Engineer: What is the target, and where does the binder sit on it?

Analyst: It is an anti-sigma factor antagonist from Mycobacteriales, possibly a single domain of the protein. The binder, a nanobody, covers a mostly helical surface and some adjoining loop residues. Every structure and binding outcome here is computed, and none has been checked by experiment.

Engineer: The target sequence is MKADSFEPVVVDDDQDASPAGRALALISTRRDQLTILTAHGSIDLLTVPRLGAAVLEAASGQPRGLIIDLTATDFLASSGIAALLAARDTITPSGRFGLVGDHPAITRPLQMTGFDRTLALYATLADAFAAMTQD

The starting nanobody is EVQLVESGGGLVQPGGSLRLSCAASGSIFSIFIMAWYRQAPGKGRELVAGILSSGYTTYADSVKGRFTISRDNAKNTLYLQMNSLRPEDTAVYYCAFTDLTSIEPGGFAYWGQGTLVTVSS

Structure prediction before any mutation:
Amino acid sequence: MKADSFEPVVVDDDQDASPAGRALALISTRRDQLTILTAHGSIDLLTVPRLGAAVLEAASGQPRGLIIDLTATDFLASSGIAALLAARDTITPSGRFGLVGDHPAITRPLQMTGFDRTLALYATLADAFAAMTQD
Amino acid sequence: EVQLVESGGGLVQPGGSLRLSCAASGSIFSIFIMAWYRQAPGKGRELVAGILSSGYTTYADSVKGRFTISRDNAKNTLYLQMNSLRPEDTAVYYCAFTDLTSIEPGGFAYWGQGTLVTVSS
Repeated sequence: MKADSFEPVVVDDDQDASPAGRALALISTRRDQLTILTAHGSIDLLTVPRLGAAVLEAASGQPRGLIIDLTATDFLASSGIAALLAARDTITPSGRFGLVGDHPAITRPLQMTGFDRTLALYATLADAFAAMTQD
Repeated sequence: EVQLVESGGGLVQPGGSLRLSCAASGSIFSIFIMAWYRQAPGKGRELVAGILSSGYTTYADSVKGRFTISRDNAKNTLYLQMNSLRPEDTAVYYCAFTDLTSIEPGGFAYWGQGTLVTVSS
């Protein structure tokens, strides 16, 4: 598989120890024309600007799809859910969108708002890949 | 209700310039992402440029160096300056705004109706 190189890129390169930098870290990798953003920490009103920057950068490459991997995400606020919906719309006119995560920090807020189905939540990255690479 | 109105499209020769505007009629309480999309005939809609409320910008590779996205925060108006236009830039251009308080299944809370840009000699 010659297209499966991963080249992680930390989206936040702020060298200052800002609270947003300590609260959310994003690693961008690419596989099979999909972009995977792995989010560590919290997605809330303070940190959504970092998520937005990563999403816009991913979208500018016109990927086949964007996966946001939330398996290492500790907290998802309502403003984080709004940002994920915006991320989906940033991609879906031309690409596919999916989320990965199956622990209560992710599933419970999505279920409470009713968006667990809308945001195409997968339990594992492998499930997301299988769904998003089908023609 | 908030409506987005695009303007500034038209017919222009290759190498020419146009400036698109997108004005919001109404209040958007918590803007997050603002973007320009385009849809060429027979093609899907694609992102052209995006800007965050923080001012961070990004561009599709095909328009980098030729297009500039900007906004007027006081007027909730989004702009796209399009220079060195090429025939492949021919498309209907749409603006879209997010609202962090608008959690709807459709994603972006607001879309414009589109403005046609035609680049032809």

Numbering runs sequentially along each chain, without an antibody scheme. The first candidate changes Pro105 to Leu and Gly107 to His in CDR3. How does it fare?

Analyst: It is predicted to bind far worse, with no reliable placement on the target. Originally, Pro105 rests against the target's Phe115 and makes a backbone hydrogen bond to Arg88, while Gly107 grazes Leu85, Arg88 and Asp89. Larger side chains may crowd this stretch, but neither change can be blamed individually. The start remains the working design.

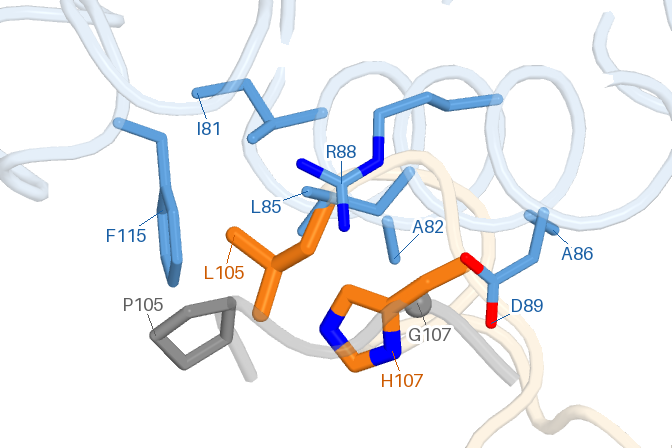
Pro105 to Leu and Gly107 to His, overlaid on the earlier pose near Leu85, Arg88, Asp89 and Phe115, with old side chains gray, new ones orange and target residues blue. Throughout, dashed lines are the polar contacts of just the one model drawn; a bond that most other predictions lack is treated as absent in the text.

Engineer: What about Ser54 to Thr, in CDR2?

Analyst: That candidate is predicted to bind more tightly. Serine has no lasting contact, whereas threonine meets the target's Pro49, plausibly because its extra methyl group suits the nonpolar ring. Thr54 joins the working design.

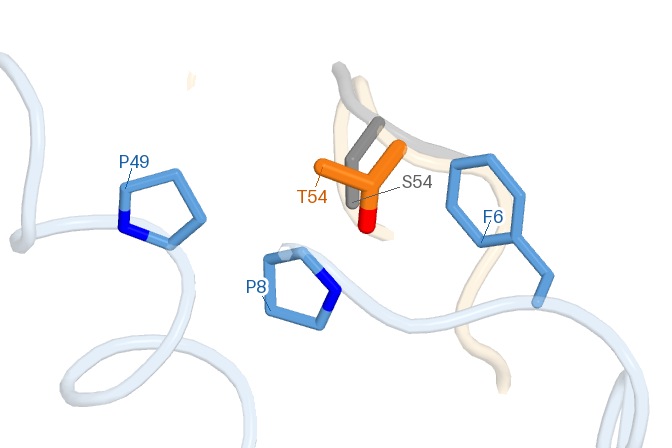
Ser54 to Thr, with the target's Phe6, Pro8 and Pro49.

Engineer: And Pro105 to Ala, by itself?

Analyst: Predicted binding is essentially unchanged. Alanine loses the Arg88 hydrogen bond and the Phe115 contact, while the nanobody's Tyr37 and Glu46 gain contacts with the target's Thr90 and Gln62, respectively. Proline seems dispensable, though the working design keeps it.

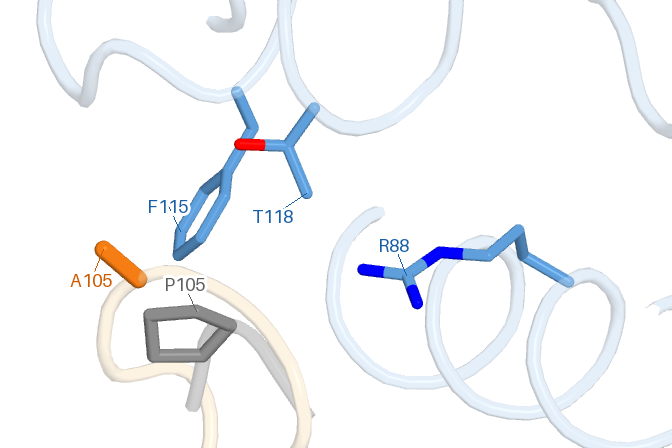
Pro105 to Ala, with the target's Arg88, Phe115 and Thr118.

Engineer: What does Ile33 to Leu do in CDR1?

Analyst: The candidate is predicted to bind much more weakly and is dropped. Ile33 lies against the target's Leu56, and with leucine no trustworthy complex emerges. Both side chains are hydrophobic and equal in size, so isoleucine's branching near the backbone probably matters for the fit or the loop's shape.

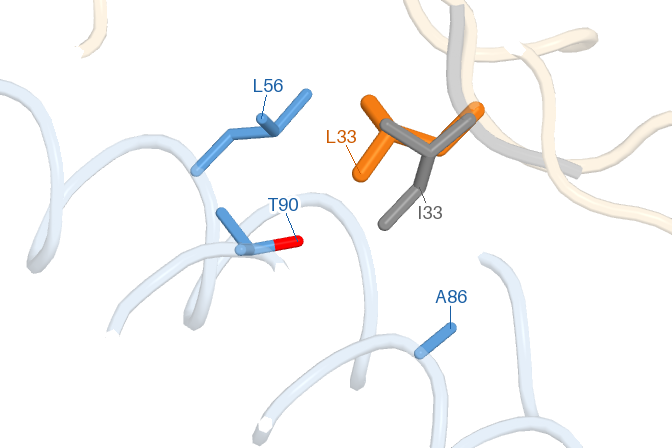
Ile33 to Leu, overlaid on the earlier pose beside the target's Leu56, Ala86 and Thr90.

Engineer: How about Gly55 to Leu, in CDR2?

Analyst: This one is predicted to bind worse, so glycine stays. Neither residue holds a contact with the target, but the nanobody's Thr58 stops nestling against the target's Ser60. The effect may be indirect, since glycine allows backbone turns that leucine adopts poorly.

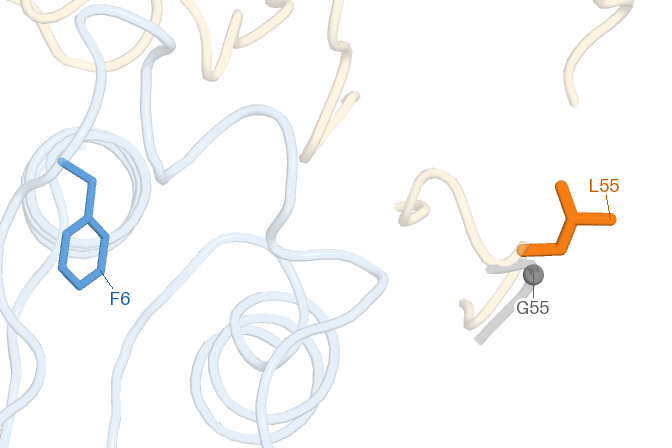
Gly55 to Leu, with the target's Phe6.

Engineer: Suppose Ile33 goes to Gln, along with Tyr56 to Arg in CDR2.

Analyst: The pair is predicted to bind far worse and is set aside, with no dependable pose. Ile33 had supplied a nonpolar partner for the target's Leu56, while Tyr56 lay against Ala53 and Leu56 and hydrogen-bonded to Glu57. Arginine could in principle pair with that glutamate, but both changes put polar groups by a hydrophobic patch. Either could be responsible.

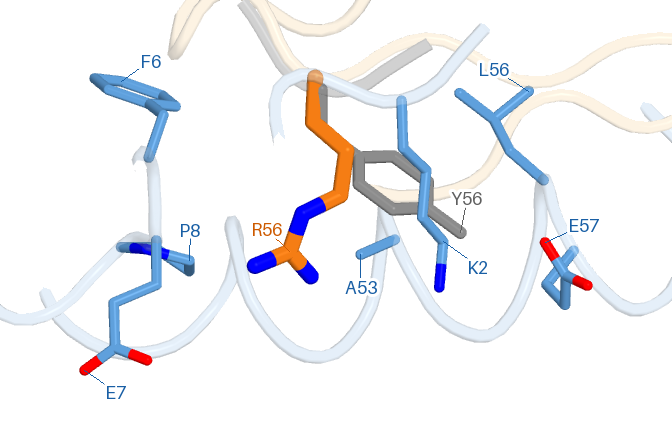
Tyr56 to Arg, overlaid on the earlier pose near target residues including Ala53, Leu56 and Glu57.

Engineer: What happens with Leu52 to Arg and Tyr59 to Ser, both in CDR2?

Analyst: Together they are predicted to bind much more weakly, and neither is kept. The docking becomes uncertain. Leu52 had covered the target's Gly52, Ala53 and Leu56, whereas Tyr59 only brushed Ser60. Burying a charge on that nonpolar surface is a likely cost, although the serine may contribute too.

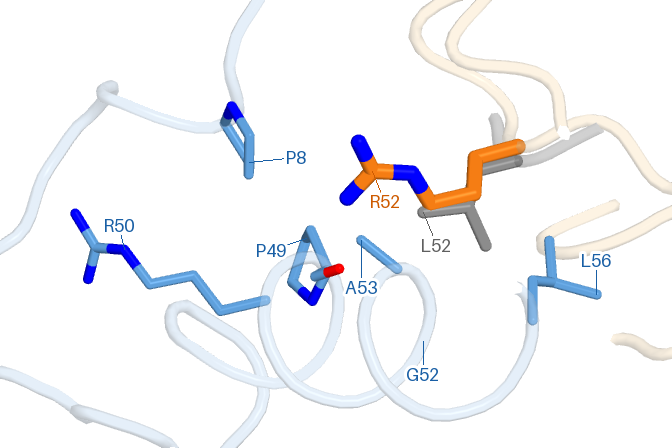
Leu52 to Arg, overlaid on the earlier pose near target residues including Pro49, Gly52, Ala53 and Leu56.

Engineer: And Ala109 to Thr, in CDR3?

Analyst: The candidate is predicted to bind better. Alanine makes no persistent contact, but threonine sits against the target's Asp89 and hydrogen-bonds to it, a natural pairing of hydroxyl and carboxylate. That apparently outweighs the nanobody's Pro105 losing touch with Phe115. Thr109 is carried forward.

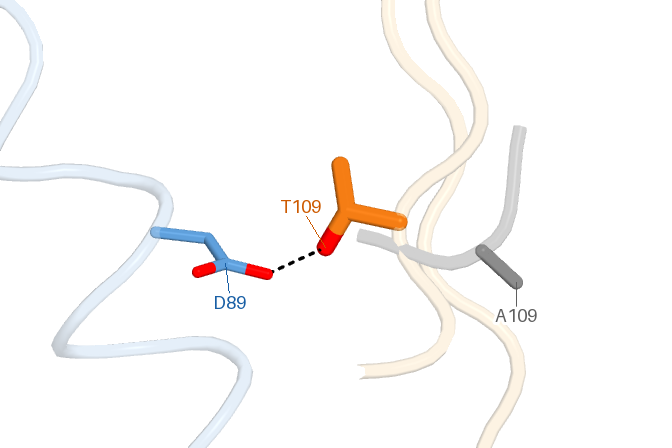
Ala109 to Thr, with the target's Asp89.

Engineer: What comes of Phe32 to Leu, in CDR1?

Analyst: It is predicted to bind more weakly. The phenylalanine ring spans the target's Val48, Gly52, Ala83 and Ala86, while leucine only skims Pro49, Gly52 and Ala86. Small target residues seem to leave a hollow that the ring fills better. The nanobody gains a Glu46 contact with Gln62 and a Phe108 backbone hydrogen bond to Asp89, but these do not compensate, and Phe32 stays.

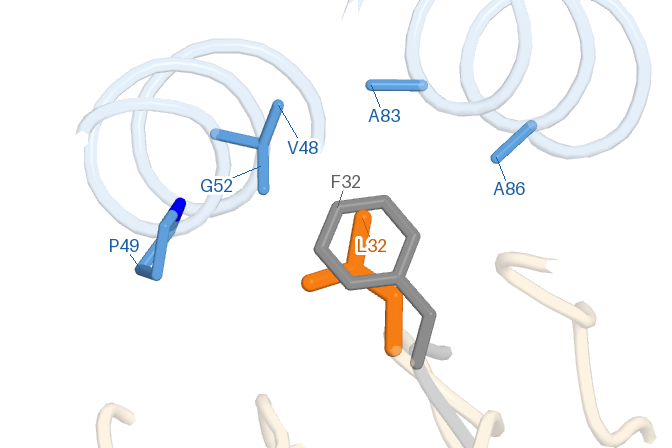
Phe32 to Leu, with the target's Val48, Pro49, Gly52, Ala83 and Ala86.

Engineer: And Phe32 to Asp, combined with Thr54 to Val?

Analyst: That combination is predicted to bind far worse, has no credible pose and is discarded. Aspartate would replace the ring with a short, charged group in a nonpolar hollow, which makes it the likelier cause. Valine keeps roughly the shape that threonine presents to the target's Pro49 but lacks the hydroxyl, and its own effect is unknown.

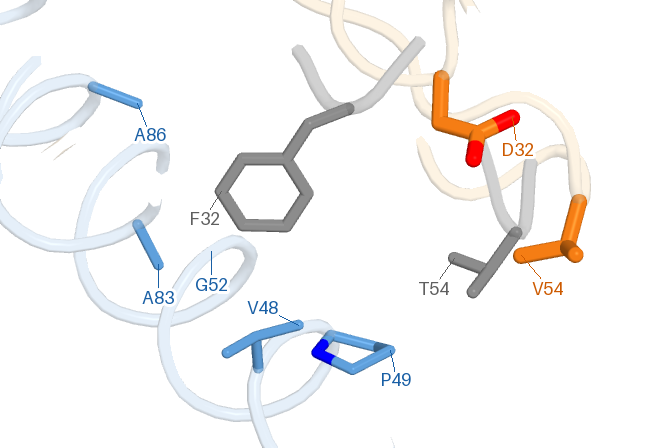
Phe32 to Asp and Thr54 to Val, overlaid on the earlier pose with the target's Val48, Pro49, Gly52, Ala83 and Ala86.

Engineer: In CDR3, what about Ile103 to Ala with Thr109 to Asn?

Analyst: The candidate is predicted to bind worse, so the working design stands. Alanine scarcely reaches the target's Phe115, which isoleucine had leaned on. Asparagine still touches Asp89 but loses the hydrogen bond. Elsewhere, the nanobody's Pro105 regains Phe115 and its Arg45 loses Pro93. Either change could account for the decline.

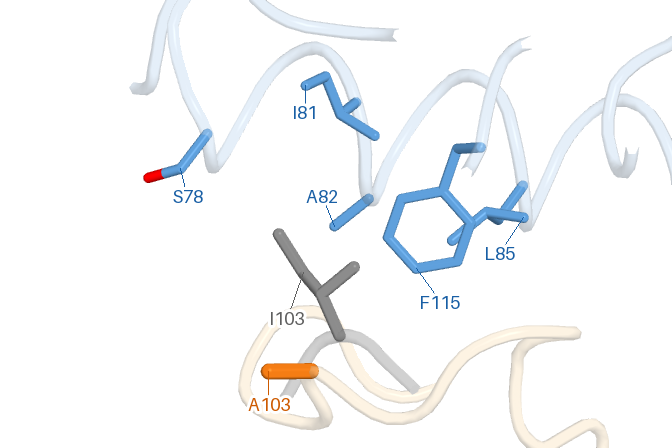
Ile103 to Ala, with the target's Ser78, Ile81, Ala82, Leu85 and Phe115.

Engineer: How does Gly50 to Tyr, in CDR2, turn out?

Analyst: It is predicted to bind far more weakly, and no convincing arrangement of the two proteins appears. Gly50 lies just within reach of the target's Leu56, so there is probably no room for a large ring between them. Glycine is retained.

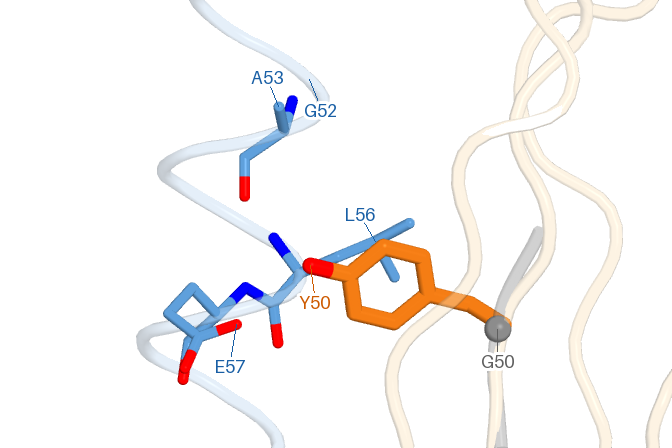
Gly50 to Tyr, overlaid on the earlier pose with the target's Gly52, Ala53, Leu56 and Glu57.

Engineer: What about Thr58 to Ala in CDR2, plus Thr98 to Ile in CDR3?

Analyst: This pair is predicted to bind more tightly. Ala58 gives up threonine's hydrogen bonds to the target's Glu57 and Ser60, but keeps the Leu56 contact and sits against Glu57. Ile98 extends threonine's contact with Ala86 to Asp89 and Thr90. The nanobody's Glu46 also settles against Gln62, and its Tyr56 against Glu57. Closer packing may outweigh the lost hydrogen bonds, though the credit cannot be divided. Both changes enter the working design.

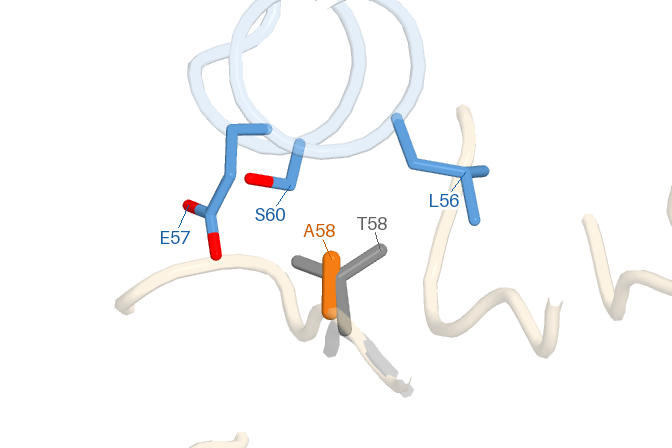
Thr58 to Ala, with the target's Leu56, Glu57 and Ser60.

Engineer: And Ile103 to Leu?

Analyst: It is predicted to bind about as well as before. Isoleucine touches the target's Leu85 and Phe115, and leucine keeps Phe115 while trading Leu85 for Ile81 and Ala82. This nonpolar patch seems to accept either shape. Ile103 remains.

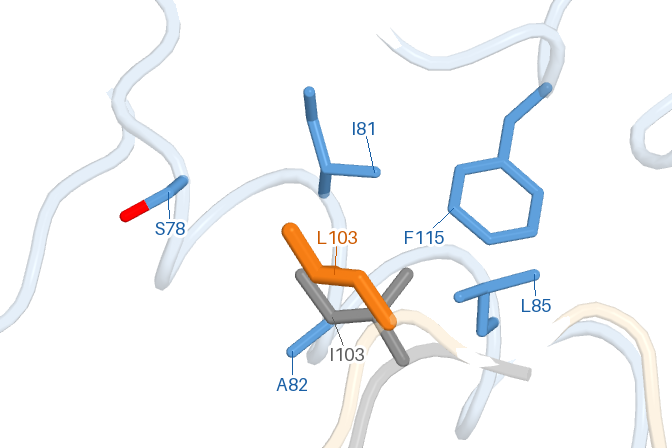
Ile103 to Leu, with the target's Ser78, Ile81, Ala82, Leu85 and Phe115.

Engineer: What does Ser53 to Asn do in CDR2?

Analyst: Predicted binding hardly moves, and serine stays. Neither small polar side chain engages the target consistently, which fits a position outside the interface.

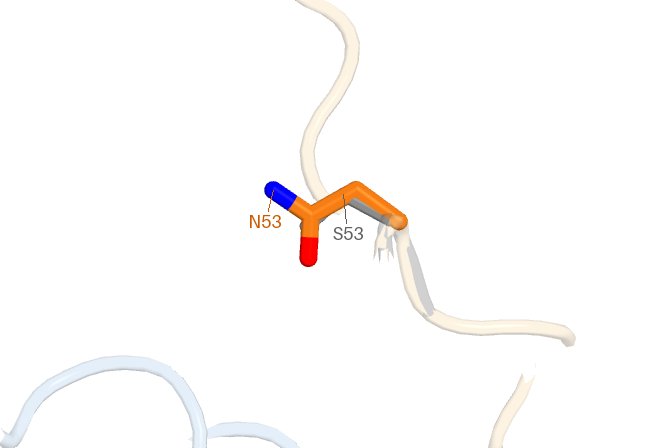
Ser53 to Asn, with no target residue near enough to be drawn.

Engineer: How about Ile103 to Val?

Analyst: There is no real difference in predicted binding, and the change is not adopted. The shorter valine loses the contacts with the target's Leu85 and Phe115, so those appear to add little. That hints that the earlier candidate with Ala103 and Asn109 suffered mainly at position 109, although alanine is smaller still and is never tried alone.

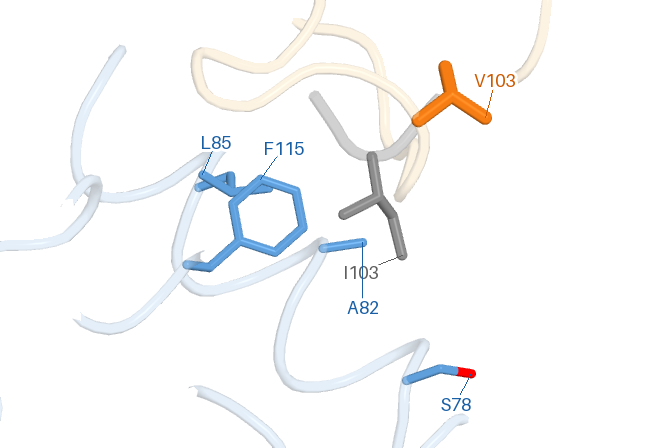
Ile103 to Val, with the target's Ser78, Ala82, Leu85 and Phe115.

Engineer: And Leu52 to Met?

Analyst: That candidate is predicted to bind about equally well. Methionine keeps leucine's contacts with the target's Pro49, Gly52 and Ala53 but misses Leu56, and the nanobody's Tyr56 and Ala58 no longer press against Glu57. A flexible nonpolar side chain seems an adequate substitute, but it offers no gain, so leucine stays.

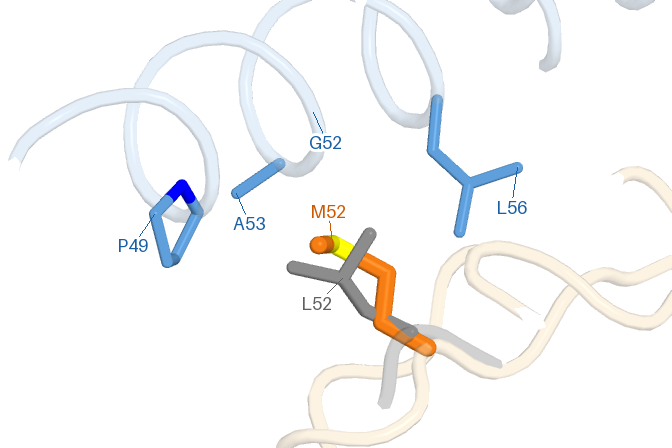
Leu52 to Met, with the target's Pro49, Gly52, Ala53 and Leu56.

Engineer: Which design comes out best overall?

Analyst: The one carrying Ser54 to Thr, Thr58 to Ala, Thr98 to Ile and Ala109 to Thr. It is predicted to bind far better than the start, and its interface is modelled with confidence.

Its sequence is EVQLVESGGGLVQPGGSLRLSCAASGSIFSIFIMAWYRQAPGKGRELVAGILSTGYTAYADSVKGRFTISRDNAKNTLYLQMNSLRPEDTAVYYCAFIDLTSIEPGGFTYWGQGTLVTVSS

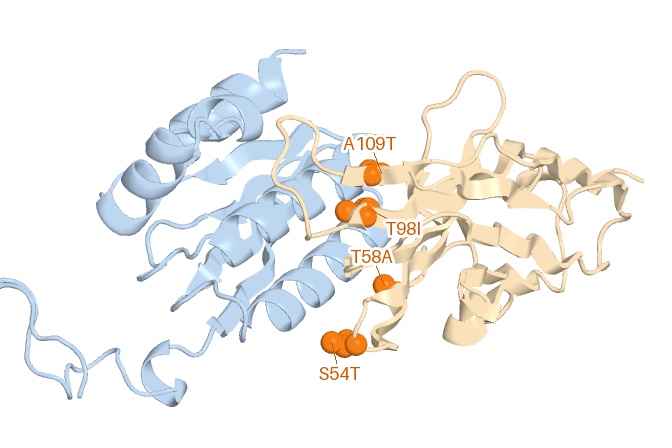
The whole final complex, with the target pale blue, the nanobody pale orange and the side chains that differ from the start as orange spheres.

Engineer: So what does this target want from a binder?

Analyst: The predictions favor well-fitted nonpolar side chains over its helices. On the nanobody, that means an aromatic Phe32 against the target's Val48, Gly52 and Ala86, isoleucine at 33 against Leu56, and leucine or methionine at 52 over Pro49, Gly52 and Ala53. Threonine is favored at 54 to reach Pro49, and at 109 to hydrogen-bond with Asp89. Ala58 and Ile98 are favored as a pair.

Around these, the nanobody's Tyr56 hydrogen-bonds to Glu57 and its CDR3 backbone to Arg88. Framework residues Tyr37, Arg45, Glu46, Leu47 and Trp111 extend the interface toward the target's Gln62 and Pro93, though they are never varied. Positions 53, 103 and 105 tolerate modest substitutions.

The predictions argue against bulk in place of Gly50 or Gly55, and against leucine at 32 or 33. Less certainly, because the evidence comes from paired changes, they also disfavor charged or polar groups at 32, 33 and 52, and enlarging 105 and 107 together.